Redesigning a nanobody against a carrier domain, one step at a time

The target is the Carrier domain-containing protein from Eubacteriales, possibly one domain of a longer chain.

Target sequence: MEEKIKKIVQMALEEVNEDADEVIEYGENTALFGKGEGMDSFSFVTLISNIEEQIQEQFGKEVYLVSDQVYEKKYNPFATIGSLEKYIAEQVQEEA

Starting nanobody, numbered sequentially along the chain: EVQLVESGGGLVQPGGSLRLSCAASGRFSSFYVSGWYRQAPGKGRELVAGINASGRVAGYADSVKGRFTISRDNAKNTLYLQMNSLRPEDTAVYYCAFRERIYLGGRYRHKDYWGQGTLVTVSS

In silico complex, binder last:
Amino acid sequence: MEEKIKKIVQMALEEVNEDADEVIEYGENTALFGKGEGMDSFSFVTLISNIEEQIQEQFGKEVYLVSDQVYEKKYNPFATIGSLEKYIAEQVQEEA
Amino acid sequence: EVQLVESGGGLVQPGGSLRLSCAASGRFSSFYVSGWYRQAPGKGRELVAGINASGRVAGYADSVKGRFTISRDNAKNTLYLQMNSLRPEDTAVYYCAFRERIYLGGRYRHKDYWGQGTLVTVSS
Repeated sequence: MEEKIKKIVQMALEEVNEDADEVIEYGENTALFGKGEGMDSFSFVTLISNIEEQIQEQFGKEVYLVSDQVYEKKYNPFATIGSLEKYIAEQVQEEA
Repeated sequence: EVQLVESGGGLVQPGGSLRLSCAASGRFSSFYVSGWYRQAPGKGRELVAGINASGRVAGYADSVKGRFTISRDNAKNTLYLQMNSLRPEDTAVYYCAFRERIYLGGRYRHKDYWGQGTLVTVSS
């Protein structure tokens, strides 16, 4: 599961980076989005959309990564690539 | 040639509501993602809300969460932004944007289209 999630994120970044002026390298602590750091806003929307598509294809699950739940988390899921991967893992697993 | 026609901006009092529309027309394959951006005087352009082709929201700016709703009418290729509980700080030029996803040379490429902008002024 964790390796599949890492691969999904890596491939989504590769697609976004193909047309980016500034490439975002894959890394656990790499700033992803927000507070004037990381990727631009349109690239972020693209990244999320690609990841949601891949999660459905590979896990058979329909997840909604940008939802009201995001603002209830004790961490910012979109601050870094690592936080995004943690958040995806939480959403793919059936958490009670 | 893709054309984006924005409408619905104007002057409104604080606490009021506006609904922005952005109709896409012209020759295009299909849009992968779309969104609303805004730019206040002297500031950079910021994402307000993003939505994917299936109608799922992919982001809201913190400052508009709970007040604004993005939606899309796929049959009309029209993007909407419902703006409620408007505040003076929402004053900005609002732009719609569409991202086309093109498969070329064995990989995906993106082409972005931007509207001309519609002014929203929130003032008493």

Every structure here, and every gain, loss or lack of change, is a computational estimate and not a measurement.

Problem: The first step makes three mutations in CDR3: Arg99 to Gln, Tyr108 to Trp and His110 to Asp. Does the starting design improve?

Solution: The trio is predicted to be harmful, so the start remains the current lead. In that lead, Arg99 touches the target's Phe42 and Thr46 and hydrogen-bonds to Thr46, Tyr108 rests on Glu15, and His110 hydrogen-bonds to Glu15 and, through its backbone, to Asp19. The model finds no reliable placement for the variant, so its new contacts are unknown. One likely factor is charge: Asp110 would bring a negative group towards the acidic Glu15 and Asp19.

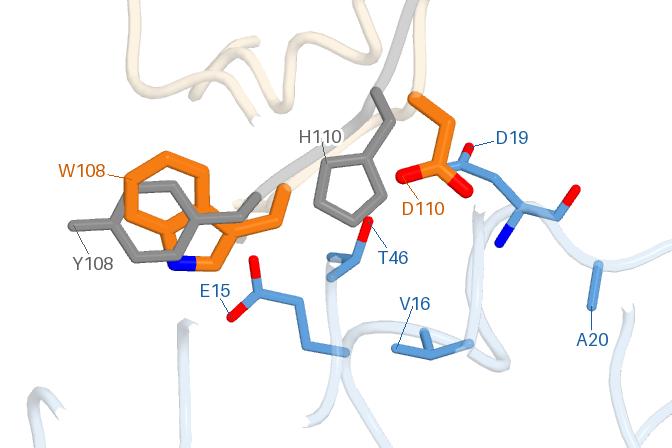
Tyr108 to Trp and His110 to Asp, with the variant laid onto the earlier design's pose; old side chains are gray, new ones orange, and the target's residues, including Glu15, Asp19 and Thr46, blue. Throughout, dashed lines are the polar contacts of just the one model drawn; only those that persist from model to model count as bonds in the text.

Problem: Now take Val33 to Pro in CDR1 together with Asn52 to Gly in CDR2. What should a rigid residue and a bare one do here?

Solution: Computed binding goes down, and the current lead stays. Val33 sits against the target's Phe42, Val45 and Thr46, while Asn52 only grazes Ser49. The variant's pose is too uncertain to read. Proline restricts the backbone, which may disturb how this loop presents itself, but the pair cannot be separated.

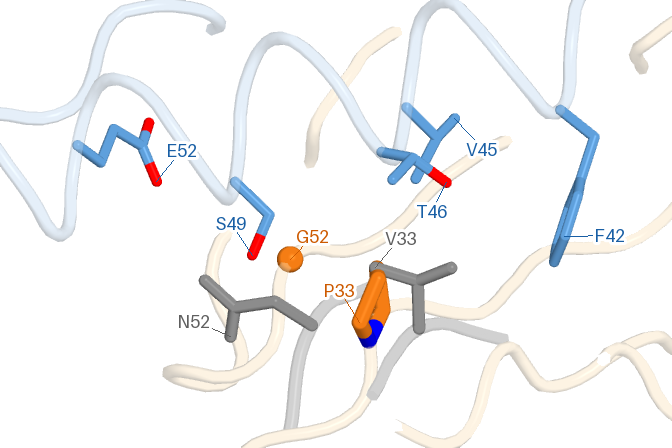
Val33 to Pro and Asn52 to Gly, near the target's Phe42, Val45, Thr46 and Ser49.

Problem: The next step combines Gly35 to Lys in CDR1, Arg56 to Tyr in CDR2 and Asp112 to Thr in CDR3. Is the result a better binder?

Solution: It is less likely to bind, by the model, and is not carried forward. Before the change, Gly35 lies at the edge of contact with the target's Phe42, Arg56 rests on Tyr64, and Asp112 touches Phe42. No dependable pose shows what follows. A plausible problem is Lys35, which would put a long, charged chain near the nonpolar ring of Phe42.

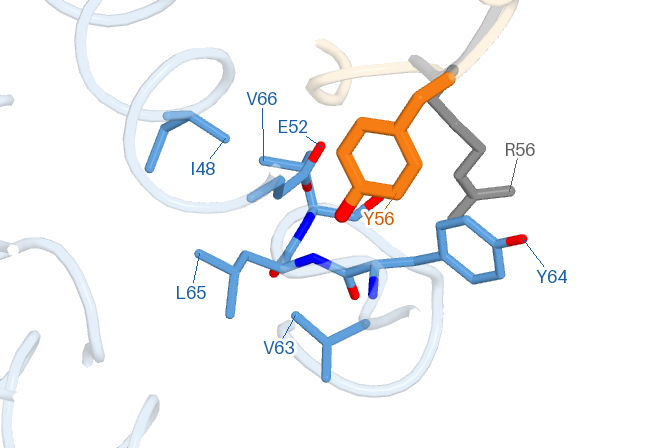
Arg56 to Tyr, with the variant laid onto the earlier design's pose, near the target's Glu52, Tyr64 and Val66.

Problem: Consider Tyr32 to Phe in CDR1, Gly59 to Leu in CDR2 and His110 to Tyr in CDR3. One mutation removes a hydroxyl, and two add bulk. What happens?

Solution: This step is predicted to be strongly beneficial, and the triple mutant becomes the current lead. Tyr32 touched the target's Thr46 and hydrogen-bonded to the backbone of Asn50; Phe32 gives up that bond but reaches Thr46, Ser49, Asn50 and Glu53. Gly59 hardly met Val66, whereas Leu59 covers Phe33, Ser41, Phe44 and Val45. Tyr110 contacts Glu15, Val16 and Thr46, keeps the backbone bond to Asp19 and adds a hydrogen bond to Asn50. Arg101 trades its salt bridge with Glu15 for a hydrogen bond to Asn50. The added nonpolar contact probably helps, though no single mutation can claim the gain.

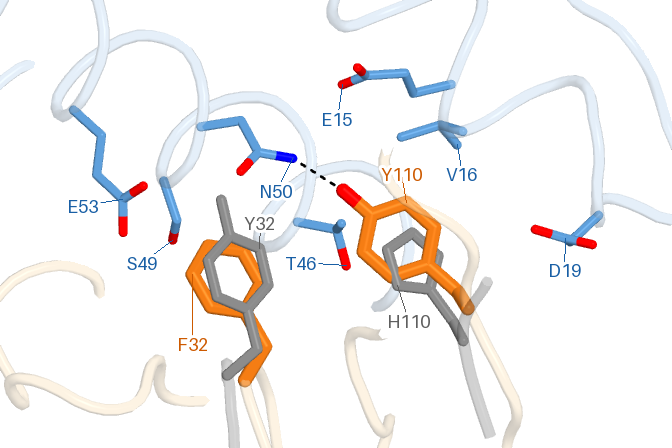
Tyr32 to Phe and His110 to Tyr, near the target's Glu15, Val16, Thr46, Asn50 and Glu53.

Problem: With that lead in hand, CDR3 receives Phe98 to Leu, Arg99 to Tyr and Asp112 to Glu. Can it absorb all three?

Solution: The combination is predicted to be severely deleterious, and the lead is unchanged. Arg99 lies along the target's Phe42 and Thr46 and hydrogen-bonds to Ser43 and Thr46; Phe98 and Asp112 make only marginal contact with Phe42. The mutant's placement is unresolved. Tyrosine lacks arginine's positive charge and long reach, as glutamine lacked the charge, so losing Arg99 may matter most.

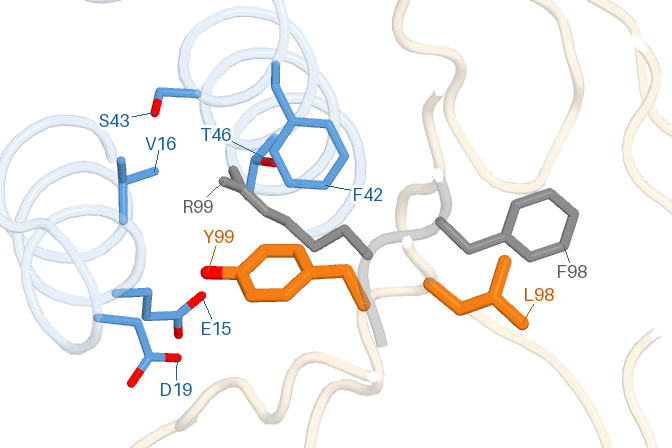
Phe98 to Leu and Arg99 to Tyr, near the target's Phe42, Ser43 and Thr46.

Problem: Three mutations come next: Arg56 to Lys and Ala58 to Leu in CDR2, and Tyr108 to Gln in CDR3. Do they add up to a gain?

Solution: They are predicted to be harmful together, and the lead stands. Yet some contacts look richer: Lys56 keeps the target's Tyr64 and forms a salt bridge with Glu52, and Leu58 moves from faint contact with Val66 and Tyr71 to firm contact with Val45 and Ser49. Meanwhile Gln108 loses the backbone hydrogen bond to Glu15 and most of the contact there. Asn52 also drops its bond to Ser49, and Val57 leaves Val45 and Ile48. The weakened hold on Glu15 is one possible cause.

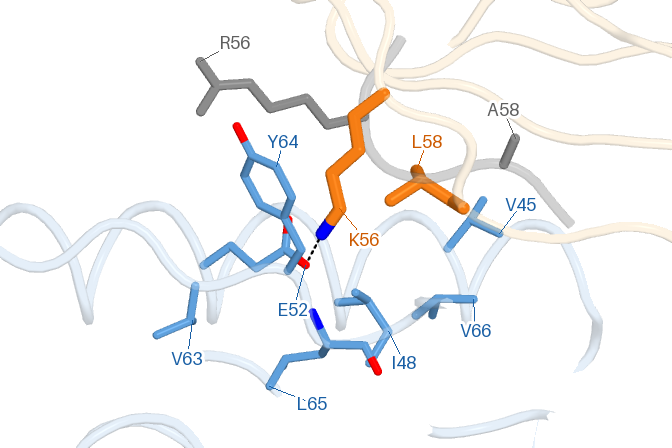
Arg56 to Lys and Ala58 to Leu, near the target's Val45, Ile48, Glu52 and Tyr64.

Problem: In CDR1, suppose Phe32 goes back to Tyr while Val33 becomes Met. Is a restored hydroxyl beside a longer side chain useful?

Solution: Computed binding goes down sharply, so neither mutation is kept. Phe32 had been touching the target's Thr46, Ser49, Asn50 and Glu53, and Val33 had been nestled against Phe42, Val45 and Thr46. The new arrangement cannot be modelled with confidence. Methionine is longer than valine and may not fit the same space, but the reversal at 32 could contribute equally.

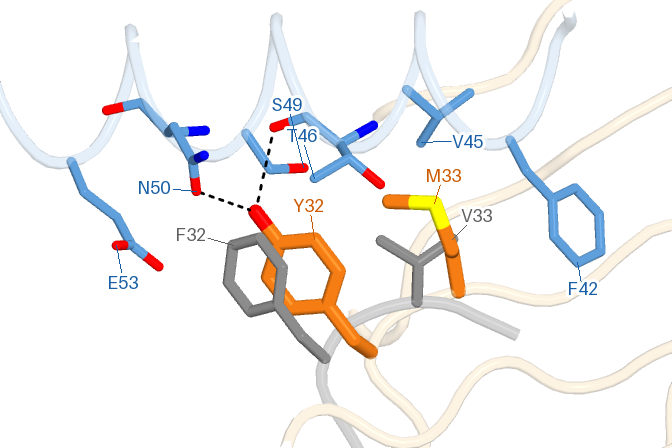
Phe32 to Tyr and Val33 to Met, near the target's Phe42, Val45, Thr46 and Asn50.

Problem: What if Phe32 in CDR1 becomes Leu and Leu59 in CDR2 becomes Pro?

Solution: The pair is much less likely to bind, by the model, and the lead survives. Phe32 supplies an aromatic face to the target's Thr46, Ser49, Asn50 and Glu53; Leu59 covers Phe33, Ser41, Phe44 and Val45. No trustworthy pose replaces these. Leucine has no ring and proline is smaller and stiffer than leucine, so nonpolar contact probably shrinks at both sites.

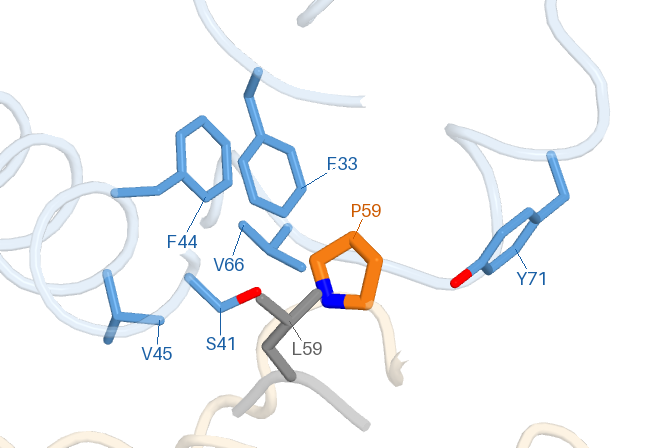
Leu59 to Pro, near the target's Phe33, Ser41, Phe44 and Val45.

Problem: Phe32 to Tyr returns, now paired with Leu59 to Gly in CDR2. Can new hydrogen bonds make up for a missing side chain?

Solution: They do not in this model: the step is predicted to be highly harmful and is set aside. Tyr32 keeps all four of the target residues that Phe32 touched and gains hydrogen bonds to Asn50 and to the backbones of Ser49 and Asn50. Gly59, however, is left with a faint touch on Val66. Arg101 loses its bond to Asn50, and Tyr108 its backbone bond to Glu15. The loss of leucine's nonpolar surface is the likeliest cost.

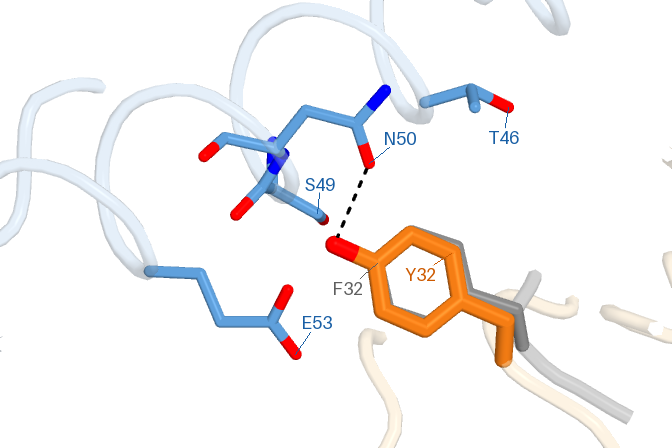
Phe32 to Tyr, near the target's Thr46, Ser49, Asn50 and Glu53.

Problem: Try Ser34 to Lys in CDR1 with Asp112 to Val in CDR3. Does exchanging charge this way help?

Solution: This is predicted to be deleterious, and the lead holds. Lys34 meets the target's Phe42 as faintly as Ser34 did, while Val112 settles more firmly on that ring. Elsewhere, Leu59 leaves Ser41 and Arg109 loses its salt bridge with Asp19. That lost charge pairing may outweigh the small nonpolar gain.

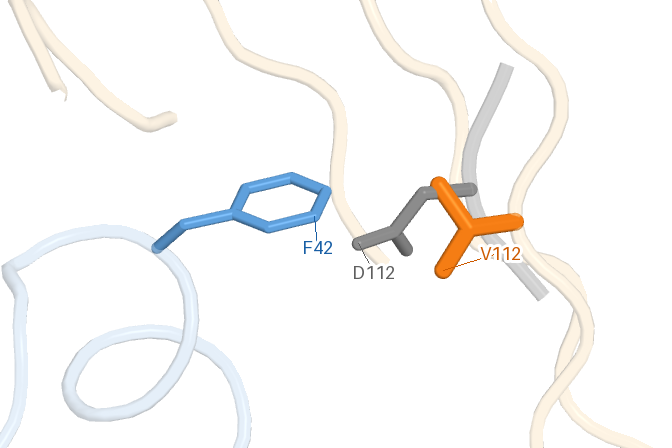
Asp112 to Val, near the target's Phe42.

Problem: Next, Asn52 in CDR2 becomes Leu and Ala97 in CDR3 becomes Asn. Is it useful to move polarity from one loop to the other?

Solution: Computed binding goes down, and the swap is dropped. Leu52 gives up a hydrogen bond to the target's Ser49 but gains contact with Val45, Ile48 and Ser49. Asn97 presses on Phe42 more than Ala97 did. Neighbouring Val57 loses Val45, Ile48 and Val66, although Arg56 gains a hydrogen bond to the backbone of Val66. A polar amide against Phe42 is a poor chemical match, which may be part of the answer.

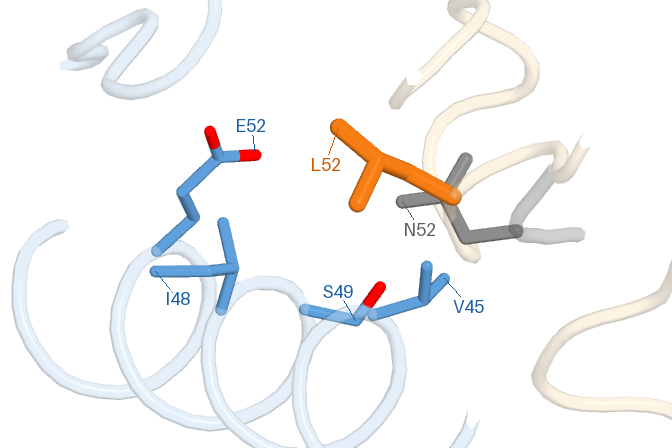
Asn52 to Leu, near the target's Val45, Ile48, Ser49 and Glu52.

Problem: Ala58 to Leu comes back, this time with Ile102 to Tyr in CDR3. Does the leucine do better in this company?

Solution: It does: the pair is predicted to be helpful and becomes the current lead. Leu58 again reaches the target's Val45 and Ser49, where Ala58 had only brushed Val66 and Tyr71. Residue 102 has no steady target contact before or after. Arg107 gains a salt bridge with Glu14, while Asn52 loses its bond to Ser49 and Val57 leaves Val45 and Ile48. Leucine's larger nonpolar surface beside Val45 is the likely benefit, though Tyr102 could act indirectly.

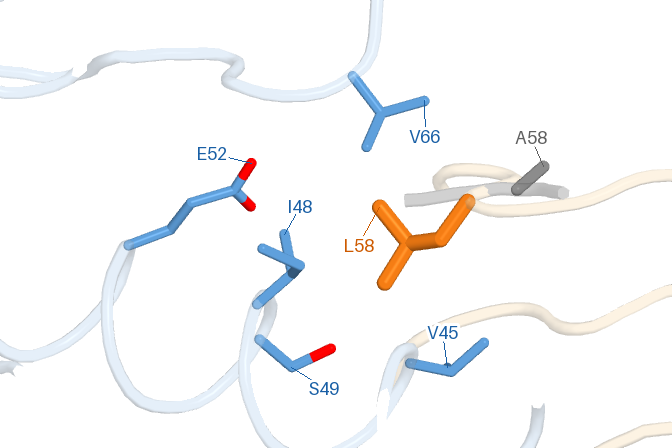
Ala58 to Leu, near the target's Val45, Ile48, Ser49 and Val66.

Problem: Then come Val33 to Asp in CDR1, with Tyr108 to Ser and Asp112 to Tyr in CDR3. How do these three fare?

Solution: They are predicted to be profoundly deleterious, and the lead is kept. Val33 faces the target's Phe42, Val45 and Thr46; Tyr108 touches Glu15 and holds it by a backbone hydrogen bond; Asp112 scarcely meets Phe42. The variant has no settled pose. A charged aspartate placed against Phe42 and Val45 is a reasonable suspect, but the three were not tested apart.

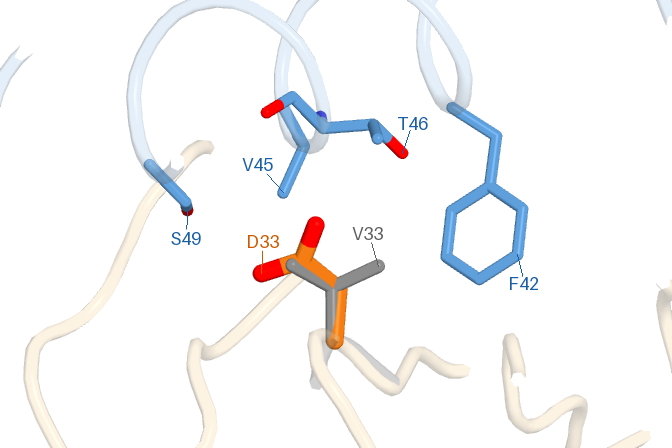
Val33 to Asp, with the variant laid onto the earlier design's pose, near the target's Phe42, Val45, Thr46 and Ser49.

Problem: Two CDR3 positions change next: Ala97 to Val and Tyr108 to Ala. One side chain grows and the other loses its ring. What is the net effect?

Solution: The mutant is more likely to bind, by the model, and takes over as the current lead. Val97 stays on the target's Phe42, and Ala108 keeps both its contact with Glu15 and the backbone hydrogen bond. Leu59 regains Ser41. Valine offers Phe42 a little more nonpolar surface, but contacts change so little that they do not fully explain the gain.

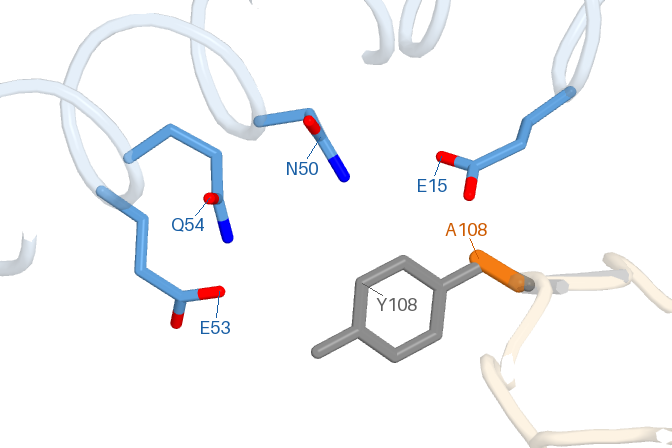
Tyr108 to Ala, near the target's Glu15, Asn50 and Glu53.

Problem: Suppose Leu58 in CDR2 becomes Asn and Arg109 in CDR3 becomes His. Can polar side chains serve at both places?

Solution: The change is predicted to be harmful, and the lead remains. Leu58 had lain on the target's Val45, Ile48 and Ser49; Asn58 keeps none of these and offers only a backbone hydrogen bond to Tyr71. Arg109 had touched Glu18 and bridged to Asp19, whereas His109 makes a hydrogen bond to Glu18 alone. Asn52 does recover its bond to Ser49. Lost nonpolar contact at 58 is a probable cause, with the missing salt bridge another candidate.

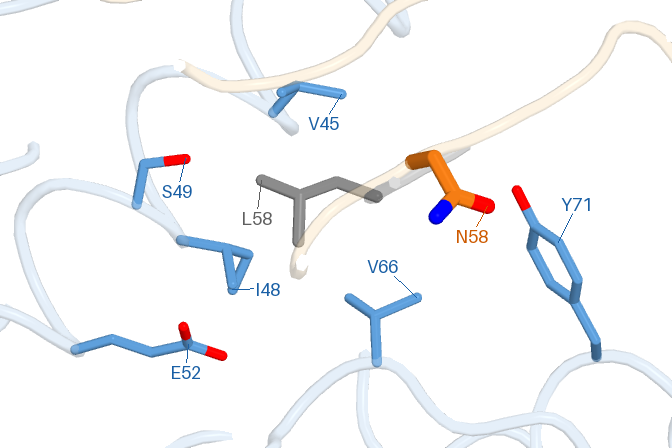
Leu58 to Asn, near the target's Val45, Ile48, Ser49 and Tyr71.

Problem: Finally, what of Phe31 to Ile in CDR1 with Leu104 to Arg and Lys111 to Tyr in CDR3?

Solution: The set is predicted to be neutral, and the lead is not replaced. None of the three residues has a steady target contact, before or after. The only shift is that Leu59 gains the target's Phe44 and loses Val45. Side chains that do not meet the target would be expected to matter little.

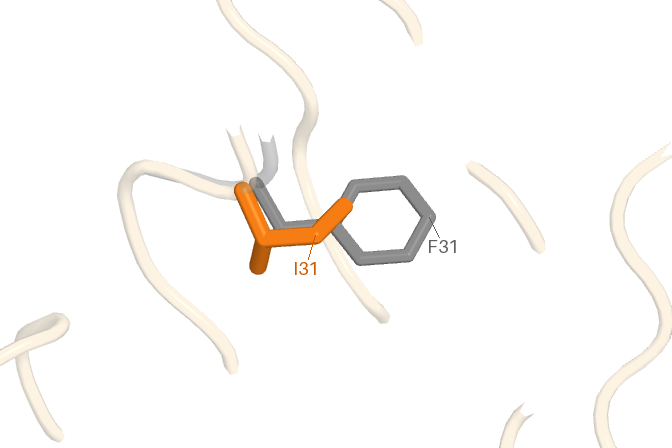
Phe31 to Ile, with no target residue close enough to be drawn.

The overall best is therefore the lead that entered this last step. It carries Tyr32 to Phe, Ala58 to Leu, Gly59 to Leu, Ala97 to Val, Ile102 to Tyr, Tyr108 to Ala and His110 to Tyr. It is predicted to be far better than the start, with moderate confidence in its interface.

Final design: EVQLVESGGGLVQPGGSLRLSCAASGRFSSFFVSGWYRQAPGKGRELVAGINASGRVLLYADSVKGRFTISRDNAKNTLYLQMNSLRPEDTAVYYCVFRERYYLGGRARYKDYWGQGTLVTVSS

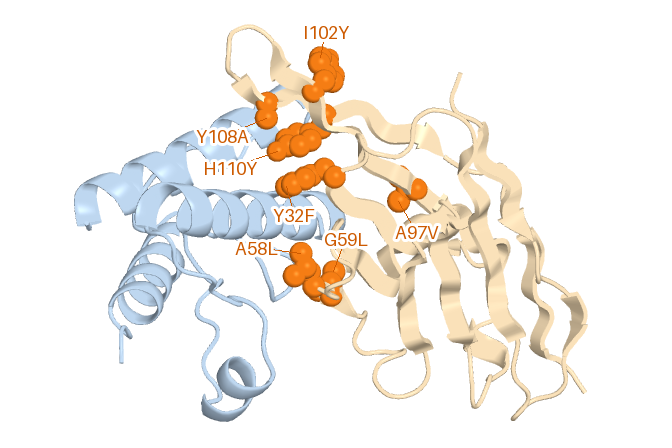
The whole final complex, with the target pale blue, the binder pale orange, and the side chains that differ from the start shown as orange spheres.

What does this target want from a binder? The predictions favor nonpolar side chains over its patch around Phe33, Phe42 and Val45: leucine at 58 and 59, and compact valine at 33 and 97. At 33, proline, methionine and aspartate all came with losses; at 59, so did proline and glycine. Phenylalanine is favored at 32 and tyrosine at 110, although every test of these positions included other mutations.

Around this patch the target is acidic, and the predictions favor arginines to meet it: Arg101 with Glu53, Arg107 with Glu14, Arg109 with Asp19, and Arg56 with Glu52. Arg99 is best kept for Phe42 and Thr46, since glutamine and tyrosine both accompanied losses. At 108, alanine suffices if the backbone bond to Glu15 holds.

The predictions advise against acidic groups at 33 or 110, lysine at 34 or 35, and asparagine at 58 or 97. Asp112 is best left alone, as no replacement tried there came with a gain. These cautions remain tentative, because no mutation was ever tested by itself.